Biochemist: The target is a PAS domain-containing protein from Alphaproteobacteria.

Target sequence: MSLKRSFRAELELSQSVIDSLPEAVAVFSPAGRLVVSNNAYAALWGSDPSTMLGEMFLSEASRDWQDQCTPSPVWDDLRDFATRRHDRAEWTVDLTLLDGRGLRCRVTPLAGGATLCAFSVQGAALPADDAAQAVRAH

Starting nanobody, numbered sequentially along the chain: QVQLVEYGGGSVQAGGYLRLSCVASGSTLGISTMGWYRQAPGKERELVASITYSGRAYYADSVKGRFTISRDNAKNTVYLQMNSLKPEDTAVYYCAARPIGNAEWNYWGQGTQVTVSS

Predicted complex (target, then binder):
């Protein structure tokens, strides 16, 4: 059994675990290049980075996310945070998708200066008419 | 959780200069943007300048070309260099900070008086 086969099996298992998670996950290198994403990410944002030609950067990805949400300063803050070399601590923010669903964004600094962005849809999705009323119910 | 303390206010003649500083302490890792507001007697508080962690600066039109904002992240300090001061710049200057992801300026200093004599 070669070490190369064991290493590959571990990478495939790790990706399989990430793809099983309900959170939409994106990981960016210190240079801002997308290096990890999962199935929930593609389902949430409507694009699959694994099928794209070329590289995706946080500046492009966050613009696409921003265009699907109500206005928020989070996107400028995220782009600024991702370039920090120091003073990095985990933070969260609640956002609203244009379709009325709530979205929690969690930004976590990772080893080596990488940045994890994780998105969780808040609550169960409702039919479009009921989603707007559910936001006001509270 | 974040405390802001302003320094450097005072009196100066028109055409002069002052340099304000604001030191942040406490939970400063959660700060996105720092900046300066001012309020003259009988007037609304107005944003003068702001600066992001990465150093992108914004200025009110009334101060462009005369004021420079800068930030030292290692010291959690923001500076306002005020040149070519005019009597109209007389106000209490407040340091403010905005948490990451928040639209509101949640942290405020107590303010420092700037007085510009003709």

Structural biologist: Every structure and outcome here comes from computation, not from an assay.

Biochemist: Is it true that S32Y+S54R in the binder leaves binding unaffected?

Structural biologist: No, predicted binding drops sharply. In the starting design, our template, S32 in CDR1 hydrogen-bonds to target D77, and S54 in CDR2 to target D80. The variant cannot be placed reliably, so crowding by the larger side chains is only a guess.

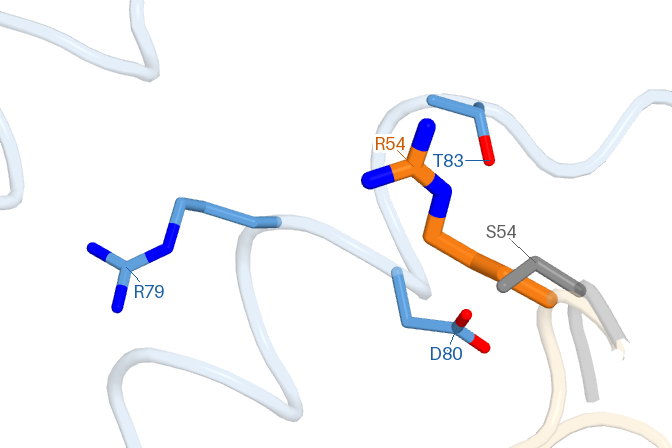
S54R overlaid on the template's pose near target R79, D80 and T83, with the old side chain gray, the new one orange and target residues blue. Here and below, any dashes link polar atoms that lie close in one sampled model; a bond that most other predictions lack is treated as absent in the text.

Biochemist: Is binding diminished in the S32L+G101R variant?

Structural biologist: Yes, it is predicted to be greatly diminished. Binder G101 in CDR3 makes a backbone hydrogen bond to target D77, so both replacements enlarge small residues beside that aspartate. No dependable complex emerges, and either could be responsible.

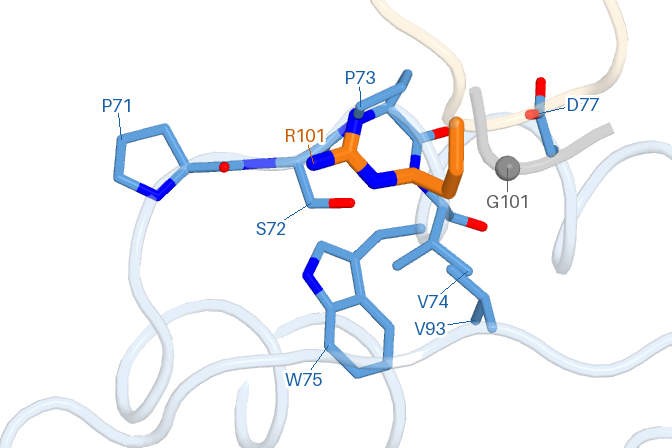
G101R overlaid on the template's pose, with target P71, S72, P73, V74, W75, D77 and V93.

Biochemist: What would you expect L29R+Y53F to do to binding?

Structural biologist: Probably weaken it. Binder L29 in CDR1 rests against target D87 and A89; arginine forms a salt bridge with D87 but leaves A89. Binder Y53 in CDR2 lies against target R84 and D87 and hydrogen-bonds to D87; phenylalanine, lacking the hydroxyl, keeps only R84. The losses apparently outweigh both the salt bridge and a new contact between binder I100 and target F81.

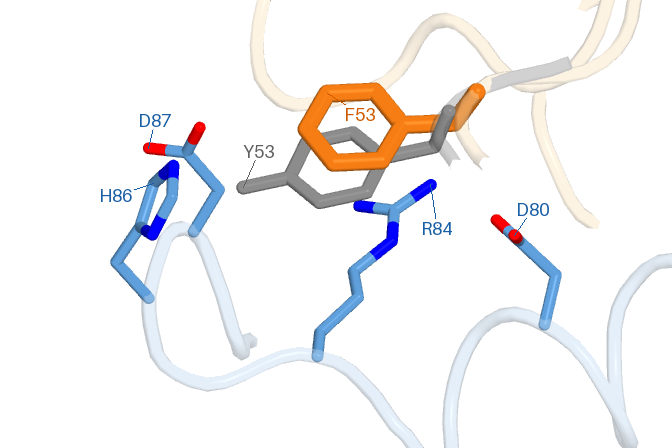
Y53F beside target D80, R84, H86 and D87.

Biochemist: Does T52I show enhanced affinity over the template?

Structural biologist: No, predicted affinity is comparable. Binder T52 in CDR2 grazes target D80, and isoleucine packs against it more fully. Hydrocarbon against a carboxylate may simply offer little. The template stays.

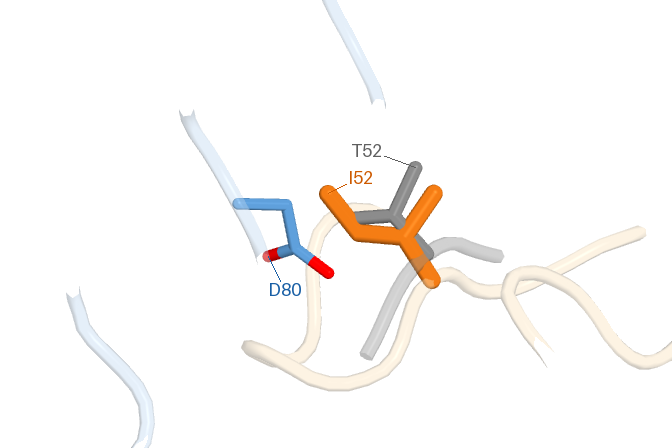
T52I beside target D80.

Biochemist: Explain what I100L does to binding.

Structural biologist: It enhances predicted binding. Binder I100 in CDR3 contacts target D77 and W91; leucine keeps both and adds F81. Branching farther from the backbone seems to fit the same hydrophobic bulk better against these two aromatic rings. I100L joins the template.

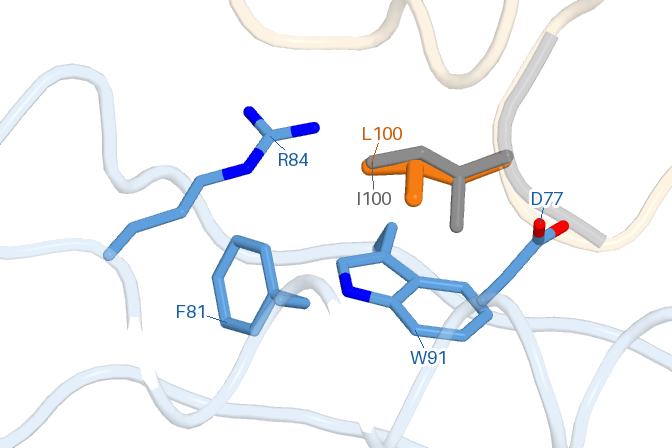
I100L among target D77, F81, R84 and W91.

Biochemist: Would S32A+T52S leave binding unaffected?

Structural biologist: Yes, essentially, in the prediction. Binder A32 gives up serine's hydrogen bond to target D77 and only brushes D77 and R84, while binder S52 stays at the fringe of target D80. That hydrogen bond therefore looks dispensable. The template is unchanged.

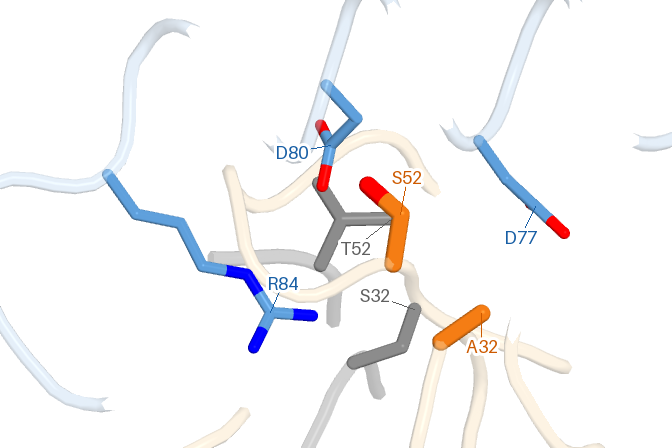
S32A+T52S with target D77, D80 and R84.

Biochemist: Is binding diminished with S32A+N102L?

Structural biologist: No, it is predicted to be enhanced, and both replacements enter the template. Binder A32 again loses the bond to target D77. In CDR3, L102 keeps asparagine's light contacts with target P73 and D77 and just reaches V93. The previous trial hints that leucine supplies the gain, perhaps by suiting the nonpolar proline and valine, but it has not been tried alone.

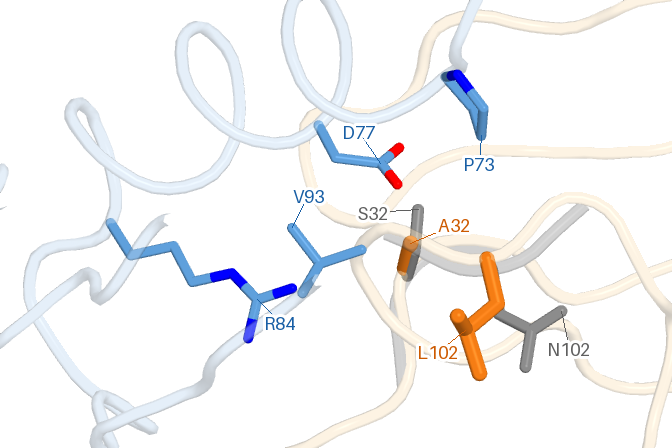
S32A+N102L with target P73, D77, R84 and V93.

Biochemist: What do you expect from G101D, if anything?

Structural biologist: Much weaker predicted binding, with no trustworthy placement of the binder. The glycine's backbone bonds to target D77, so any side chain may crowd that close approach, and aspartate could add charge repulsion. As a lone replacement, this shows that position 101 itself is sensitive.

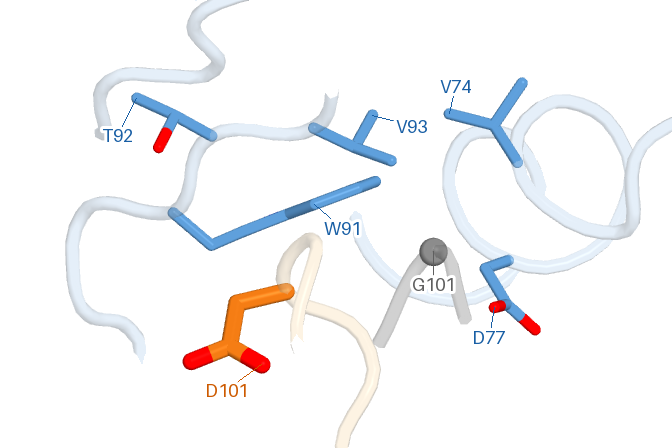
G101D overlaid on the template's pose, with target V74, D77, W91, T92 and V93.

Biochemist: Does Y53F+L100I improve affinity over the template?

Structural biologist: No, modelled affinity is diminished. Binder F53 keeps target R84 but loses D87, and binder I100 keeps target W91 but loses D77 and F81. Both plausibly contribute, since one removes a hydrogen bond and the other undoes an earlier gain.

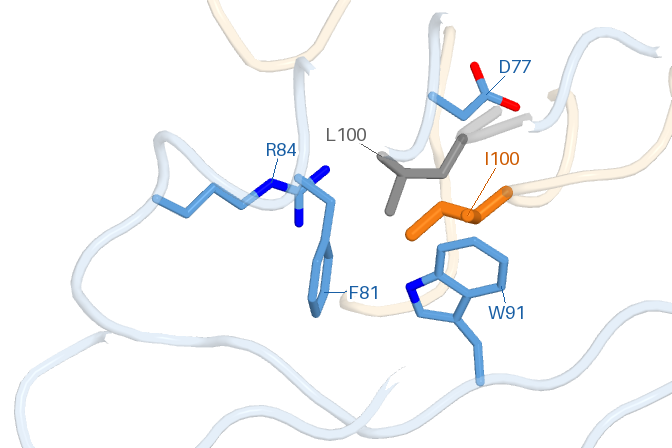
L100I among target D77, F81, R84 and W91.

Biochemist: Explain how T52V+Y53R affects binding.

Structural biologist: It severely impairs predicted binding, and the variant finds no convincing pose. Binder position 52, beside target D80, has tolerated other replacements, so I suspect Y53R. It removes the ring lying against target R84 and D87 and could bring a positive charge close to R84.

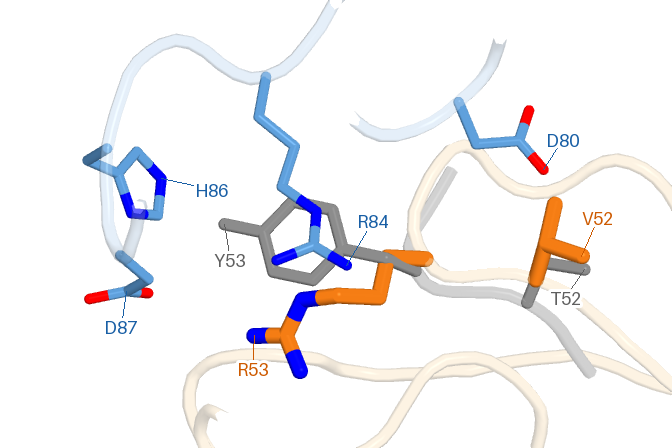
T52V+Y53R with target D80, R84, H86 and D87.

Biochemist: Is it true that A32Y+L102M makes no difference?

Structural biologist: No, computed binding falls steeply. In the template, A32 lightly touches target D77 and R84, and L102 skims target P73, D77 and V93; the variant's contacts are too uncertain to read. Methionine resembles leucine, whereas every trial with a bulky residue at 32 has fared badly, suggesting limited room there.

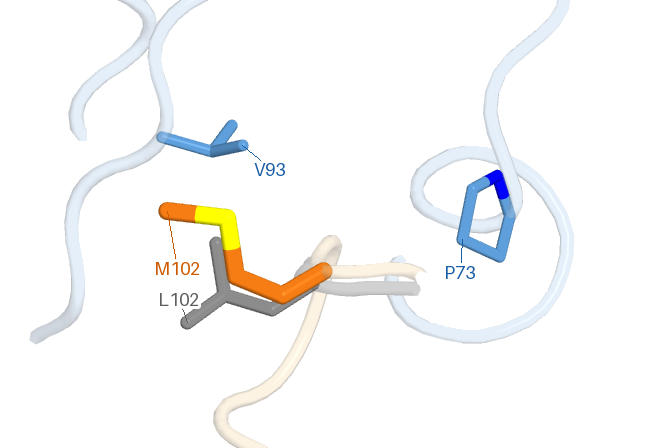
L102M near target P73 and V93.

Biochemist: Is binding diminished in the L100Q variant?

Structural biologist: Yes, according to the prediction. Glutamine retains target W91 but loses D77 and F81, and its polar amide probably suits the aromatic patch poorly. Elsewhere, binder T52 gains a hydrogen bond to target D80, but binder L29 and I31 lose their backbone bonds to target R84, and Y53 its bond to target D87.

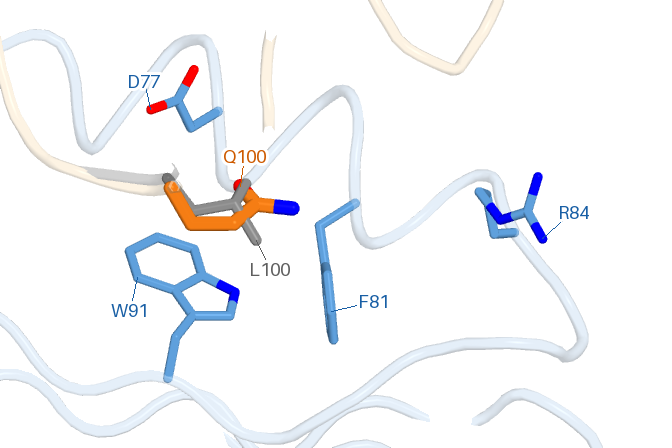
L100Q among target D77, F81, R84 and W91.

Biochemist: What would A32P+Y53I do to the strength of binding?

Structural biologist: I expect it to be far weaker, and no reliable arrangement is found. Proline may distort CDR1 next to binder I31, whose backbone bonds to target R84. Isoleucine lacks the ring and hydroxyl that Y53 presents to target R84 and D87. The two effects cannot be separated.

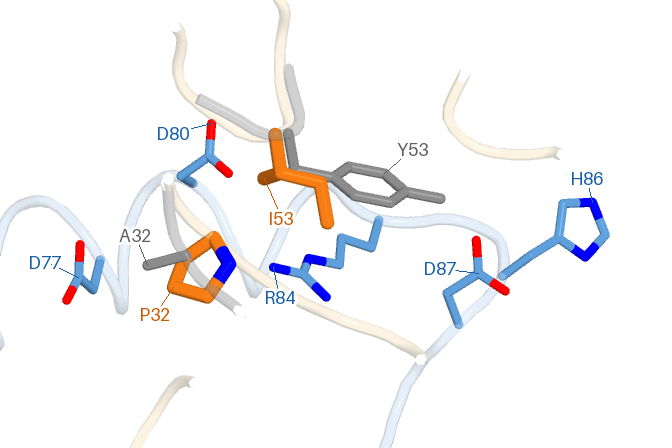
A32P+Y53I overlaid on the template's pose, with target D77, D80, R84, H86 and D87.

Biochemist: Does S54Y+G101N show enhanced affinity over the template?

Structural biologist: No, predicted affinity is greatly diminished. Binder S54 and G101 hydrogen-bond to target D80 and D77 respectively, and the variant has no well-defined interface. Given G101D, losing glycine may be enough, though the tyrosine could also contribute.

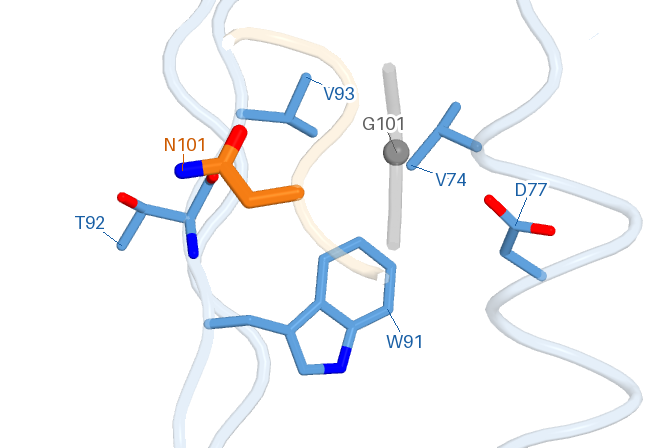
G101N overlaid on the template's pose, with target V74, D77, W91, T92 and V93.

Biochemist: Explain what L29S+S54I does to binding.

Structural biologist: It enhances predicted binding, and both replacements are kept. Binder S29 loses target A89 but retains the backbone bond to R84 and the packing against D87. Binder I54 trades serine's hydrogen bonds to target D80 for packing, while binder R56 gains a salt bridge with D80. That charge pair may repay the lost bonds, although neither replacement can be credited alone.

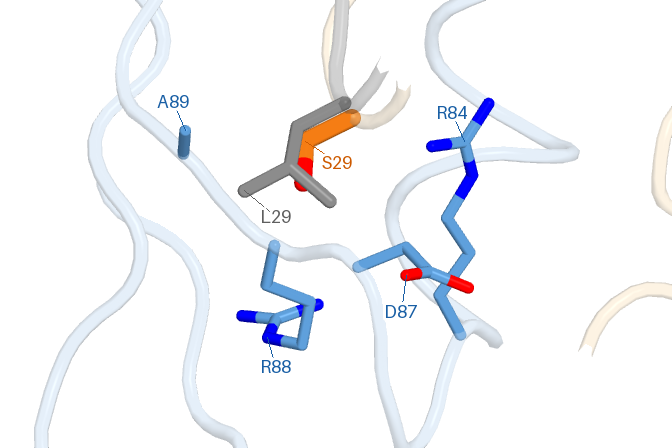
L29S near target R84, D87, R88 and A89.

Biochemist: Which design is best overall?

Structural biologist: The one carrying L29S+S32A+S54I+I100L+N102L. It is predicted to bind far better than the start, with a confidently modelled interface.

Its sequence: QVQLVEYGGGSVQAGGYLRLSCVASGSTSGIATMGWYRQAPGKERELVASITYIGRAYYADSVKGRFTISRDNAKNTVYLQMNSLKPEDTAVYYCAARPLGLAEWNYWGQGTQVTVSS

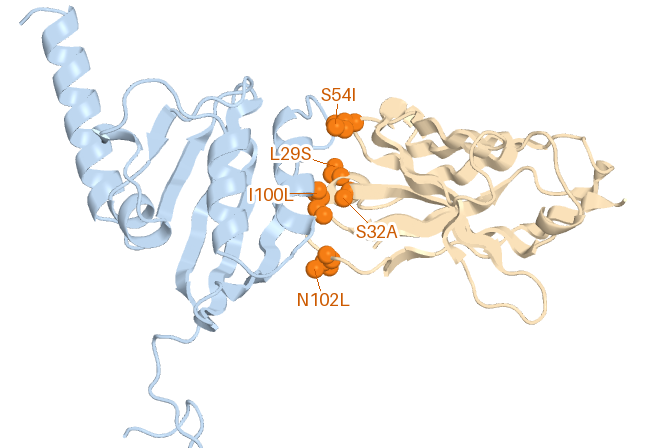
The final complex, with the target pale blue, the binder pale orange and side chains that differ from the start as orange spheres.

Biochemist: What does this target want from a binder?

Structural biologist: The predictions favor polar partners for its aspartates: binder R98 and the G101 backbone for target D77, binder R56 for target D80, and binder Y53 for target D87. The binder's backbone at 29 and 31 holds target R84, so serine can serve at 29. For packing, they favor leucine at 100 against target F81 and W91, with binder A103 against target P73. Binder I54 and L102 each belong to a favorable pair, while position 52 seems permissive.

They disfavor isoleucine or glutamine at 100 and replacing G101. Bulk or proline at 32 and replacing Y53 also look best avoided, though that evidence comes only from paired replacements.